Substitutions in a nanobody against a UspA domain protein

The target was a UspA domain-containing protein from unclassified Candidatus Tectomicrobia.

Target sequence: MFRKILVPLDGSPAAEQILQKLGEIANGDREVHLLRVANASQLPGVDPAELQVNVLREAEEYLAALEARLRAEGLRVESHVRYGHPAEEIIEHIRHWRYDLVAMTTHGRSGVSRLLMGSVTESVIRGATIPVLVVRAAGVQVPEAVPQG

Starting nanobody, numbered sequentially along the chain: QVKLEESGGGSVQTGGSLRLTCAASGRTSSILNMGWFRQAPGKEREFVSGIRIYDGRTGYADSVKGRFTISRDNAKNTVDLQMNSLKPEDTAIYYCAASYGSKLSLRSEKYAYWGQGTQVTVSS

Predicted complex (target, then binder):
């Protein structure tokens, strides 16, 4: 049974759709762990340190609001903010902490190609040492196929 | 991975001062908090002080407030603990710890990385 569930989120409505499925993927007393990986691309004329502080603060505020909403719905929730490359940080987080499941959405499309997976989701599937549940987000645009060279 | 290396421990008389330094190396970009825990003989490991790396917010255990000051040097990836007005009850092994979490925590289980520890001894 899945007792401790990691839910990586990127702030998009599509990624948040996994939260609607949480009751379906676990039984009994469950801990939901929200994870947001903040990342700041360097921008010309922007202080890198100031940009890092801003994206981390935004991630904290995002998860705090979501945590409060989910707790009001009766869920046991913890939230985690990390900084860096999303897939790498998710995999490292899983390596250090014990989770039973990672639950994510993808920018899915109708069909069964590997292009249903976002690059972060695909990388997590490859690198994670625990089960990964991937849920197709409703109403998501079908990604354009990547040409093979 | 992140490696934490403590320095600055030693022996001092009551009322003396010591400065501990923790140097972080490796993939430090994932670390949002660093801090110090200590463990005296026969006691459980306890929180001493912590600092959020990105905004500098600090926290202190009540037993050290006003005597200890934590500071960071992001360019060197170091965190220092200035310990003033030392007392015999401050005698312990001091451990540097690092956390991914955005909130400072008193709970040792919230810290992913640990140094090997440095001995601080305060004589009467």
């Amino acid at each position: 049974m899945f007792r401790k569930i990691l839910v990586p989120l990127d702030g998009s409505p599509a990624a948040e759709q996994i939260l609607q499925k949480l009751g379906e993927i676990a039984n009994g007393d469950r801990e939901v762990h929200l994870l947001r990986v903040a990342n700041a691309s360097q921008l010309p004329g922007v202080d890198p340190a100031e940009l890092q502080v801003n994206v981390l603060r935004e991630a904290e505020e995002y998860l705090a609001a979501l945590e409060a909403r989910l707790r009001a719905e009766g869920l046991r929730v913890e939230s985690h903010v990390r900084y860096g490359h999303p897939a790498e940080e998710i995999i490292e987080h899983i390596r250090h902490w014990r989770y039973d499941l990672v639950a994510m959405t993808t920018h899915g499309r109708s069909g069964v190609s590997r292009l249903l997976m976002g690059s972060v989701t695909e990388s997590v599937i490859r690198g994670a040492t625990i089960p990964v549940l991937v849920v197709r987000a409703a109403g998501v645009q079908v990604p354009e196929a990547v040409p093979q060279g | 991975q992140v490696k934490l290396e403590e320095s600055g421990g030693g022996s001092v008389q009551t009322g003396g001062s010591l400065r501990l330094t923790c140097a972080a190396s490796g993939r430090t970009s994932s670390i949002l908090n660093m801090g110090w825990f200590r463990q005296a003989p026969g006691k459980e490991r306890e929180f001493v002080s912590g600092i959020r790396i990105y905004d500098g917010r600090t926290g202190y255990a009540d037993s050290v407030k006003g005597r200890f000051t934590i500071s960071r040097d992001n360019a060197k990836n170091t965190v220092d603990l200035q310990m003033n007005s030392l007392k015999p009850e401050d005698t312990a092994i001091y451990y540097c710890a690092a956390s991914y979490g955005s909130k400072l925590s008193l709970r040792s289980e919230k810290y992913a990385y640990w140094g090997q520890g440095t001995q601080v001894t305060v004589s009467s």

Every structure and every change in binding described here came from computer prediction, not from experiment.

The first mutant, R27H in CDR1, was predicted to bind about as well as the starting design, which remained the incumbent. The arginine's salt bridge with target E89 became a hydrogen bond from histidine, suggesting that a full positive charge was dispensable here.

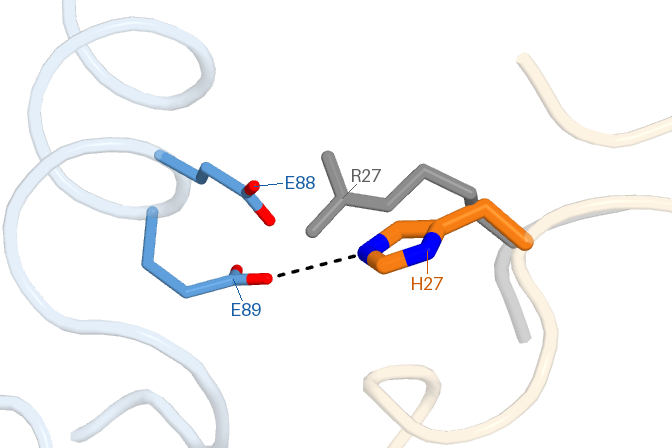
R27H near target E88 and E89, with the old side chain gray, the new one orange and target residues blue. Each close-up shows one of several predicted models, with close polar atoms joined by dashes; the text counts only contacts that most of the models share.

S29I+K110L+A112Y also left predicted binding about unchanged. In CDR1, I29 lost the serine's faint contact with target Y83. In CDR3, L110 brushed target S79 and H80 instead of E78 and W97. Y112 left target H96 to hydrogen-bond with H80 and lie against R82, H93 and W97. The nanobody adopted a different pose, with no net advantage.

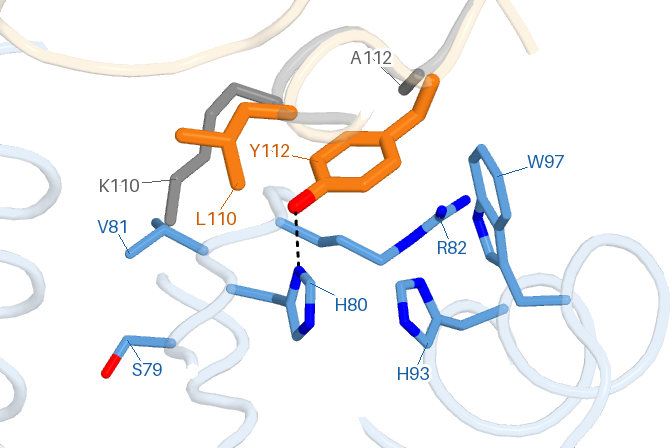
A112Y and K110L by target S79, H80, V81, R82, H93 and W97, with the old binder overlaid on the new pose.

The calculation was indifferent to S30A. This CDR1 serine had only grazed target R82, Y83 and E89, and alanine still grazed the last two, so there was probably little to lose.

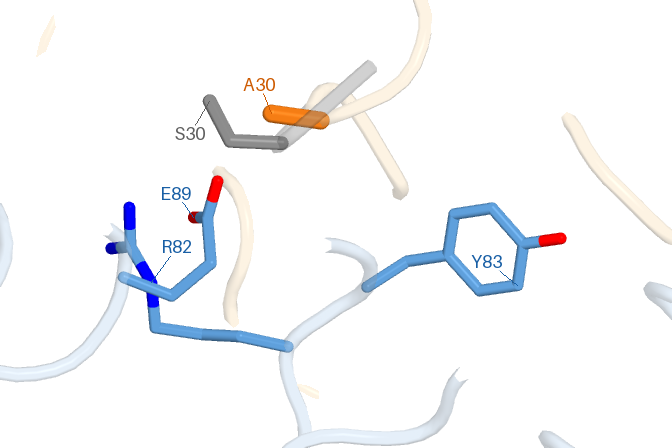
S30A beside target R82, Y83 and E89.

R27V was likewise neither favored nor disfavored. Valine gave up the salt bridge to target E89 and made no lasting contact, although binder S102 and K103 gained hydrogen bonds to the target strand at V81 and S79. Again the arginine seemed replaceable.

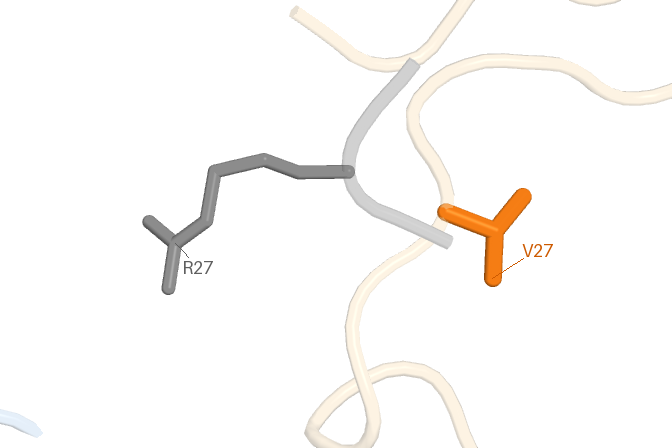
R27V, with the old binder overlaid on the new pose and no target residue near enough to show.

Y54F, in CDR2, was predicted to bind much more tightly and became the incumbent. Tyrosine had rested on target L56 and hydrogen-bonded to E60. Phenylalanine lost that bond but covered both V53 and L56, a hydrophobic patch on a target helix. Next door, binder D55 gained a salt bridge with target R57, though binder R52 also came near that positive charge. A hydroxyl must shed water to enter an interface, and this one may have cost more than its hydrogen bond repaid.

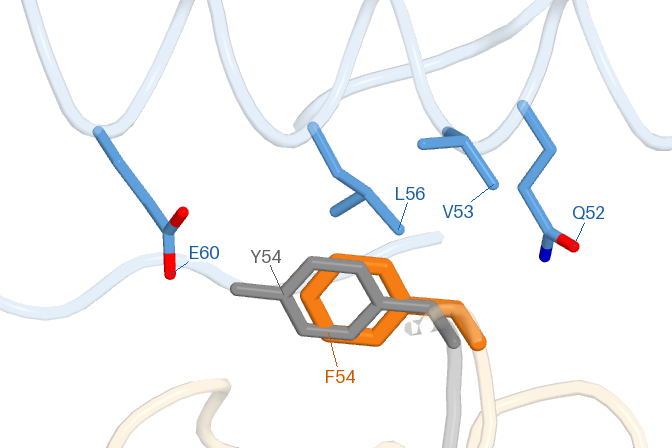
Y54F beside target Q52, V53, L56 and E60.

S29G made no appreciable difference to the prediction. Serine and glycine both just skimmed target Q52 and Y83, as one would expect at the edge of an interface.

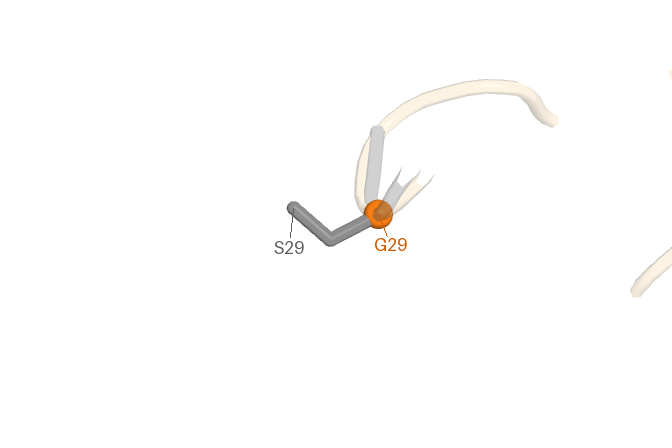
S29G, with no target residue near enough to show.

The calculation strongly disfavored L32I. This CDR1 leucine had nestled against target L56, R82 and Y83, and with isoleucine the complex could not be modelled reliably. The two are isomers, but isoleucine branches closer to the backbone, so the site may demand a particular shape as well as hydrophobicity.

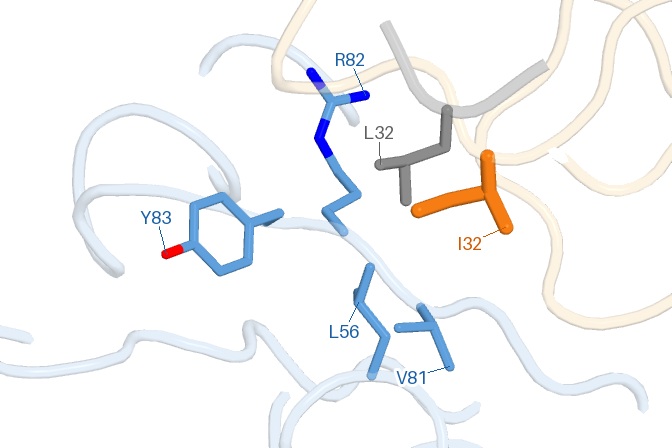
L32I among target L56, V81, R82 and Y83.

With S102N, in CDR3, predicted binding held level. Serine had hydrogen-bonded to target E60, rested on V81 and paired backbone to backbone with it. Asparagine kept all of this and added a side-chain bond to the V81 backbone, without evident benefit. Either small polar residue apparently served.

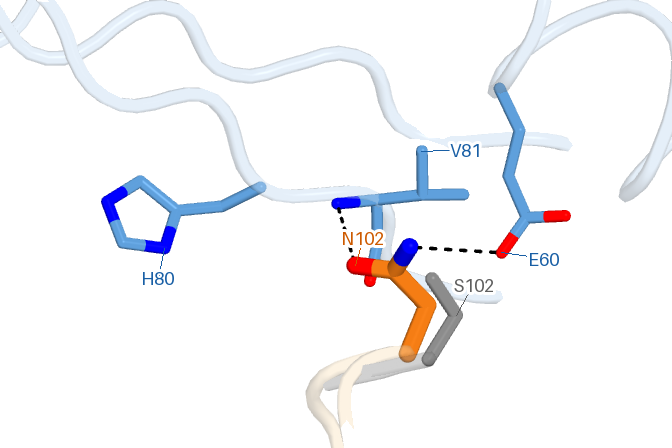
S102N beside target E60, H80 and V81.

S30N+Y100L+A112L was predicted to bind more tightly and took over as the incumbent. N30 kept the serine's hydrogen bond to target E89 but lost the one to the Y83 backbone. In CDR3, L100 stayed on target R82 while giving up the tyrosine's contact with E92, and L112 lay on target H96, where alanine had touched both H96 and W97. The leucines may have fitted these surfaces better, but the contacts offered no clear explanation, and no single substitution could be credited.

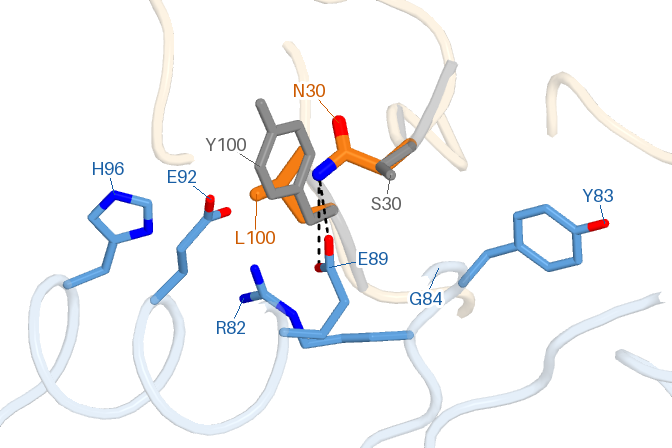
Y100L and S30N by target R82, Y83, G84, E89, E92 and H96.

D55E+K103Y+Y113L was predicted to bind far more weakly and gave no trustworthy structure. In the incumbent, D55 had formed a salt bridge with target R57, K103 had paired with target E67 and hydrogen-bonded to S79, and Y113 had scarcely reached target H96. Trading the lysine for a bulky, neutral ring was a plausible cause, but the longer acid at 55 or the leucine at 113 could also have been responsible.

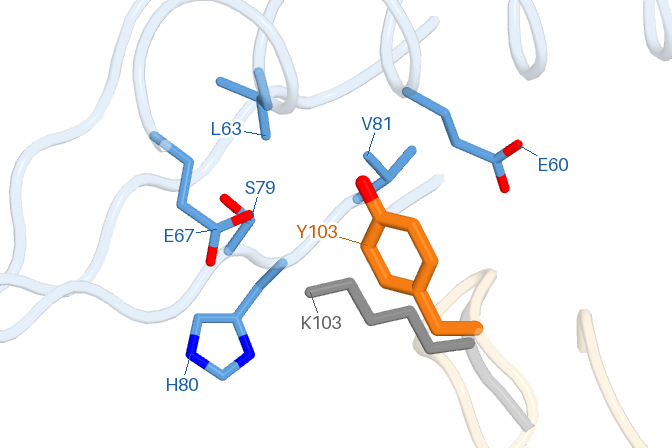
K103Y near target E60, L63, E67, S79, H80 and V81.

L32F brought a large drop in predicted binding, again without a dependable model. The ring may have been too big for the space leucine filled between target L56, R82 and Y83. Together with the isoleucine mutant, this pointed to a close steric fit.

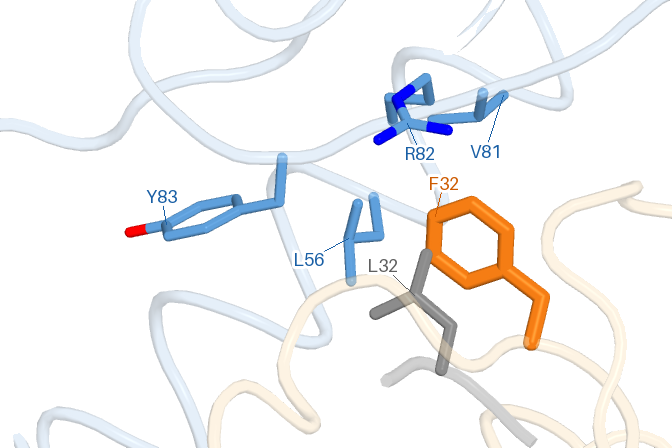
L32F among target L56, V81, R82 and Y83.

F54M was disfavored by the calculation. Methionine kept contact with target L56 but touched E60 in place of V53. A flexible chain probably covered the helical patch less well than a flat ring.

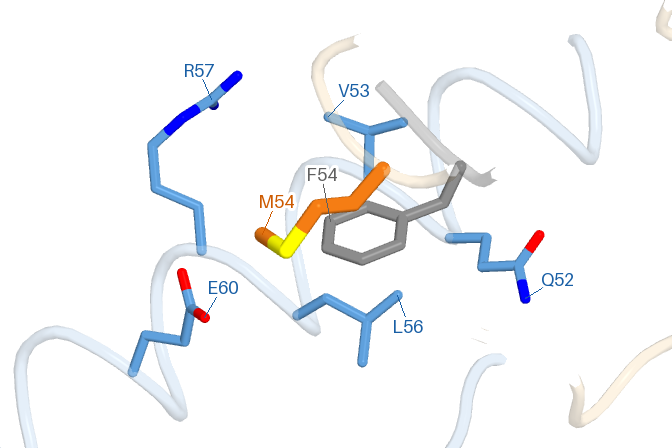
F54M beside target Q52, V53, L56, R57 and E60.

G101L, in CDR3, was predicted to bind more tightly and became the incumbent. Glycine had only brushed target V81, whereas leucine reached R82 and W97. Binder R107 also gained a salt bridge with target E78. The new side chain likely filled vacant space, burying itself against the tryptophan ring and the hydrocarbon stem of the arginine.

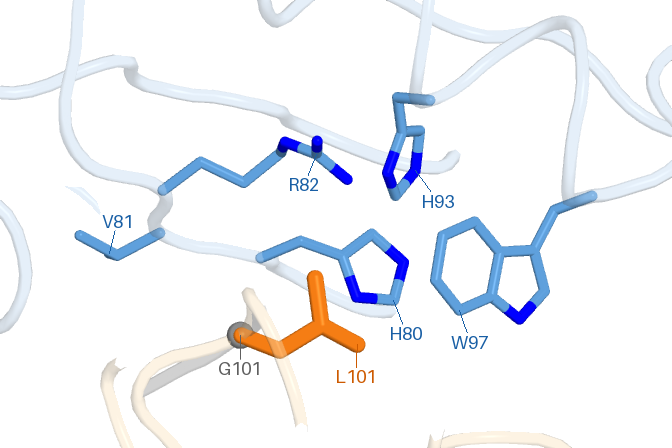
G101L among target H80, V81, R82, H93 and W97.

The reversion F54Y was predicted to bind more weakly. Tyrosine regained its hydrogen bond to target E60 and this time kept contact with both V53 and L56. Since the ring touched the same residues as before, the hydroxyl itself looked like the liability.

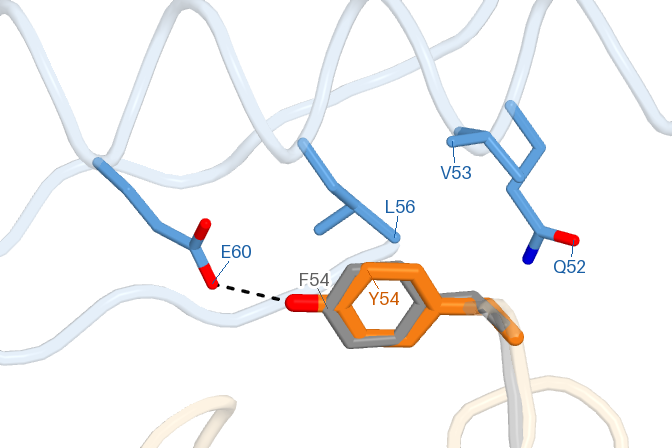
F54Y beside target Q52, V53, L56 and E60.

F54N also weakened predicted binding. Asparagine touched only target L56, and binder D55 lost its salt bridge with target R57. A short polar side chain seemed a poor cover for a hydrophobic patch.

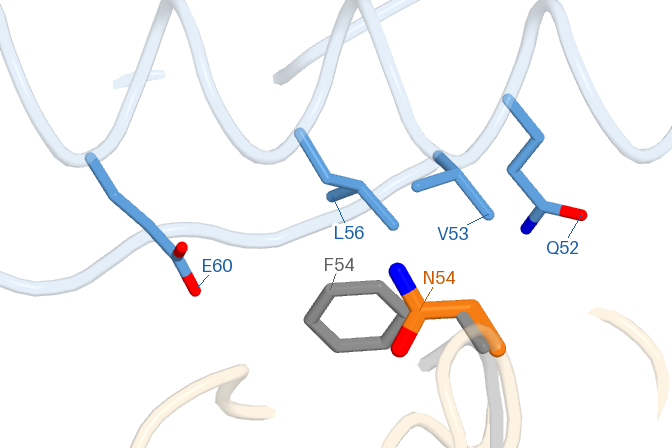
F54N beside target Q52, V53, L56 and E60.

F54W came out about even in the calculation, so the incumbent stayed. Tryptophan covered target V53 and L56 and extended to R57 and E60, perhaps offsetting the loss of the salt bridge from binder D55. The position apparently had room for a larger aromatic group but gained nothing overall from it.

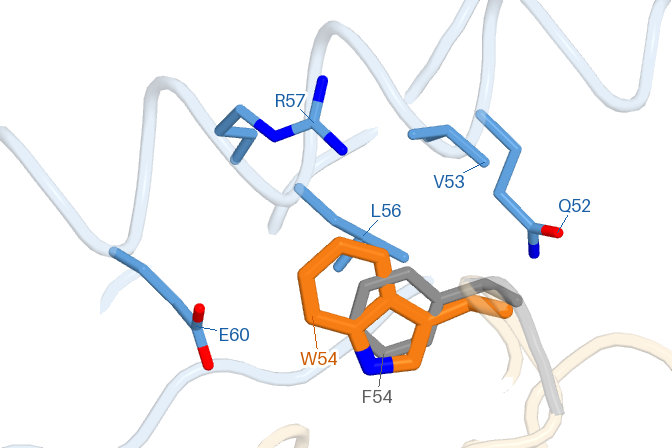
F54W beside target Q52, V53, L56, R57 and E60.

The best design was therefore the incumbent carrying S30N+Y54F+Y100L+G101L+A112L. It was predicted to bind much more tightly than the starting nanobody, and its interface was modelled with confidence.

Final sequence: QVKLEESGGGSVQTGGSLRLTCAASGRTSNILNMGWFRQAPGKEREFVSGIRIFDGRTGYADSVKGRFTISRDNAKNTVDLQMNSLKPEDTAIYYCAASLLSKLSLRSEKYLYWGQGTQVTVSS

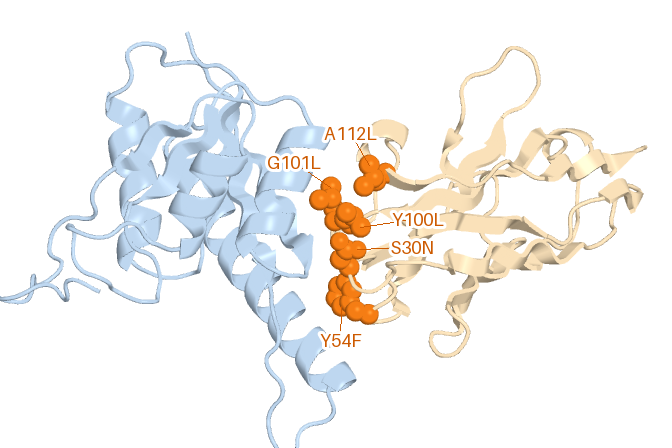
The final complex, with the target pale blue, the binder pale orange and the substituted side chains as orange spheres.

For this target, the predictions favored well-fitted hydrophobic side chains at a few binder positions. They preferred leucine at 32, against target L56, R82 and Y83, and phenylalanine or tryptophan at 54, over target V53 and L56. Leucine at 101 was favored for reaching target R82 and W97. Leucines at 100 and 112, on target R82 and H96, were favored as a group with N30, which hydrogen-bonded to target E89.

Polar contacts completed the modelled interface. Binder position 102 accepted serine or asparagine, bonding to target E60 and the V81 backbone, while K103 bonded to target S79. Binder R52 paired with target E60, binder D55 with target R57, and binder R107 and K110 with target E78, although none of these salt bridges was tested in isolation. The substitutions tried at 27 and 29 mattered little. The predictions argued against isoleucine or phenylalanine at 32, against tyrosine, methionine or asparagine at 54, and against the combination D55E+K103Y+Y113L.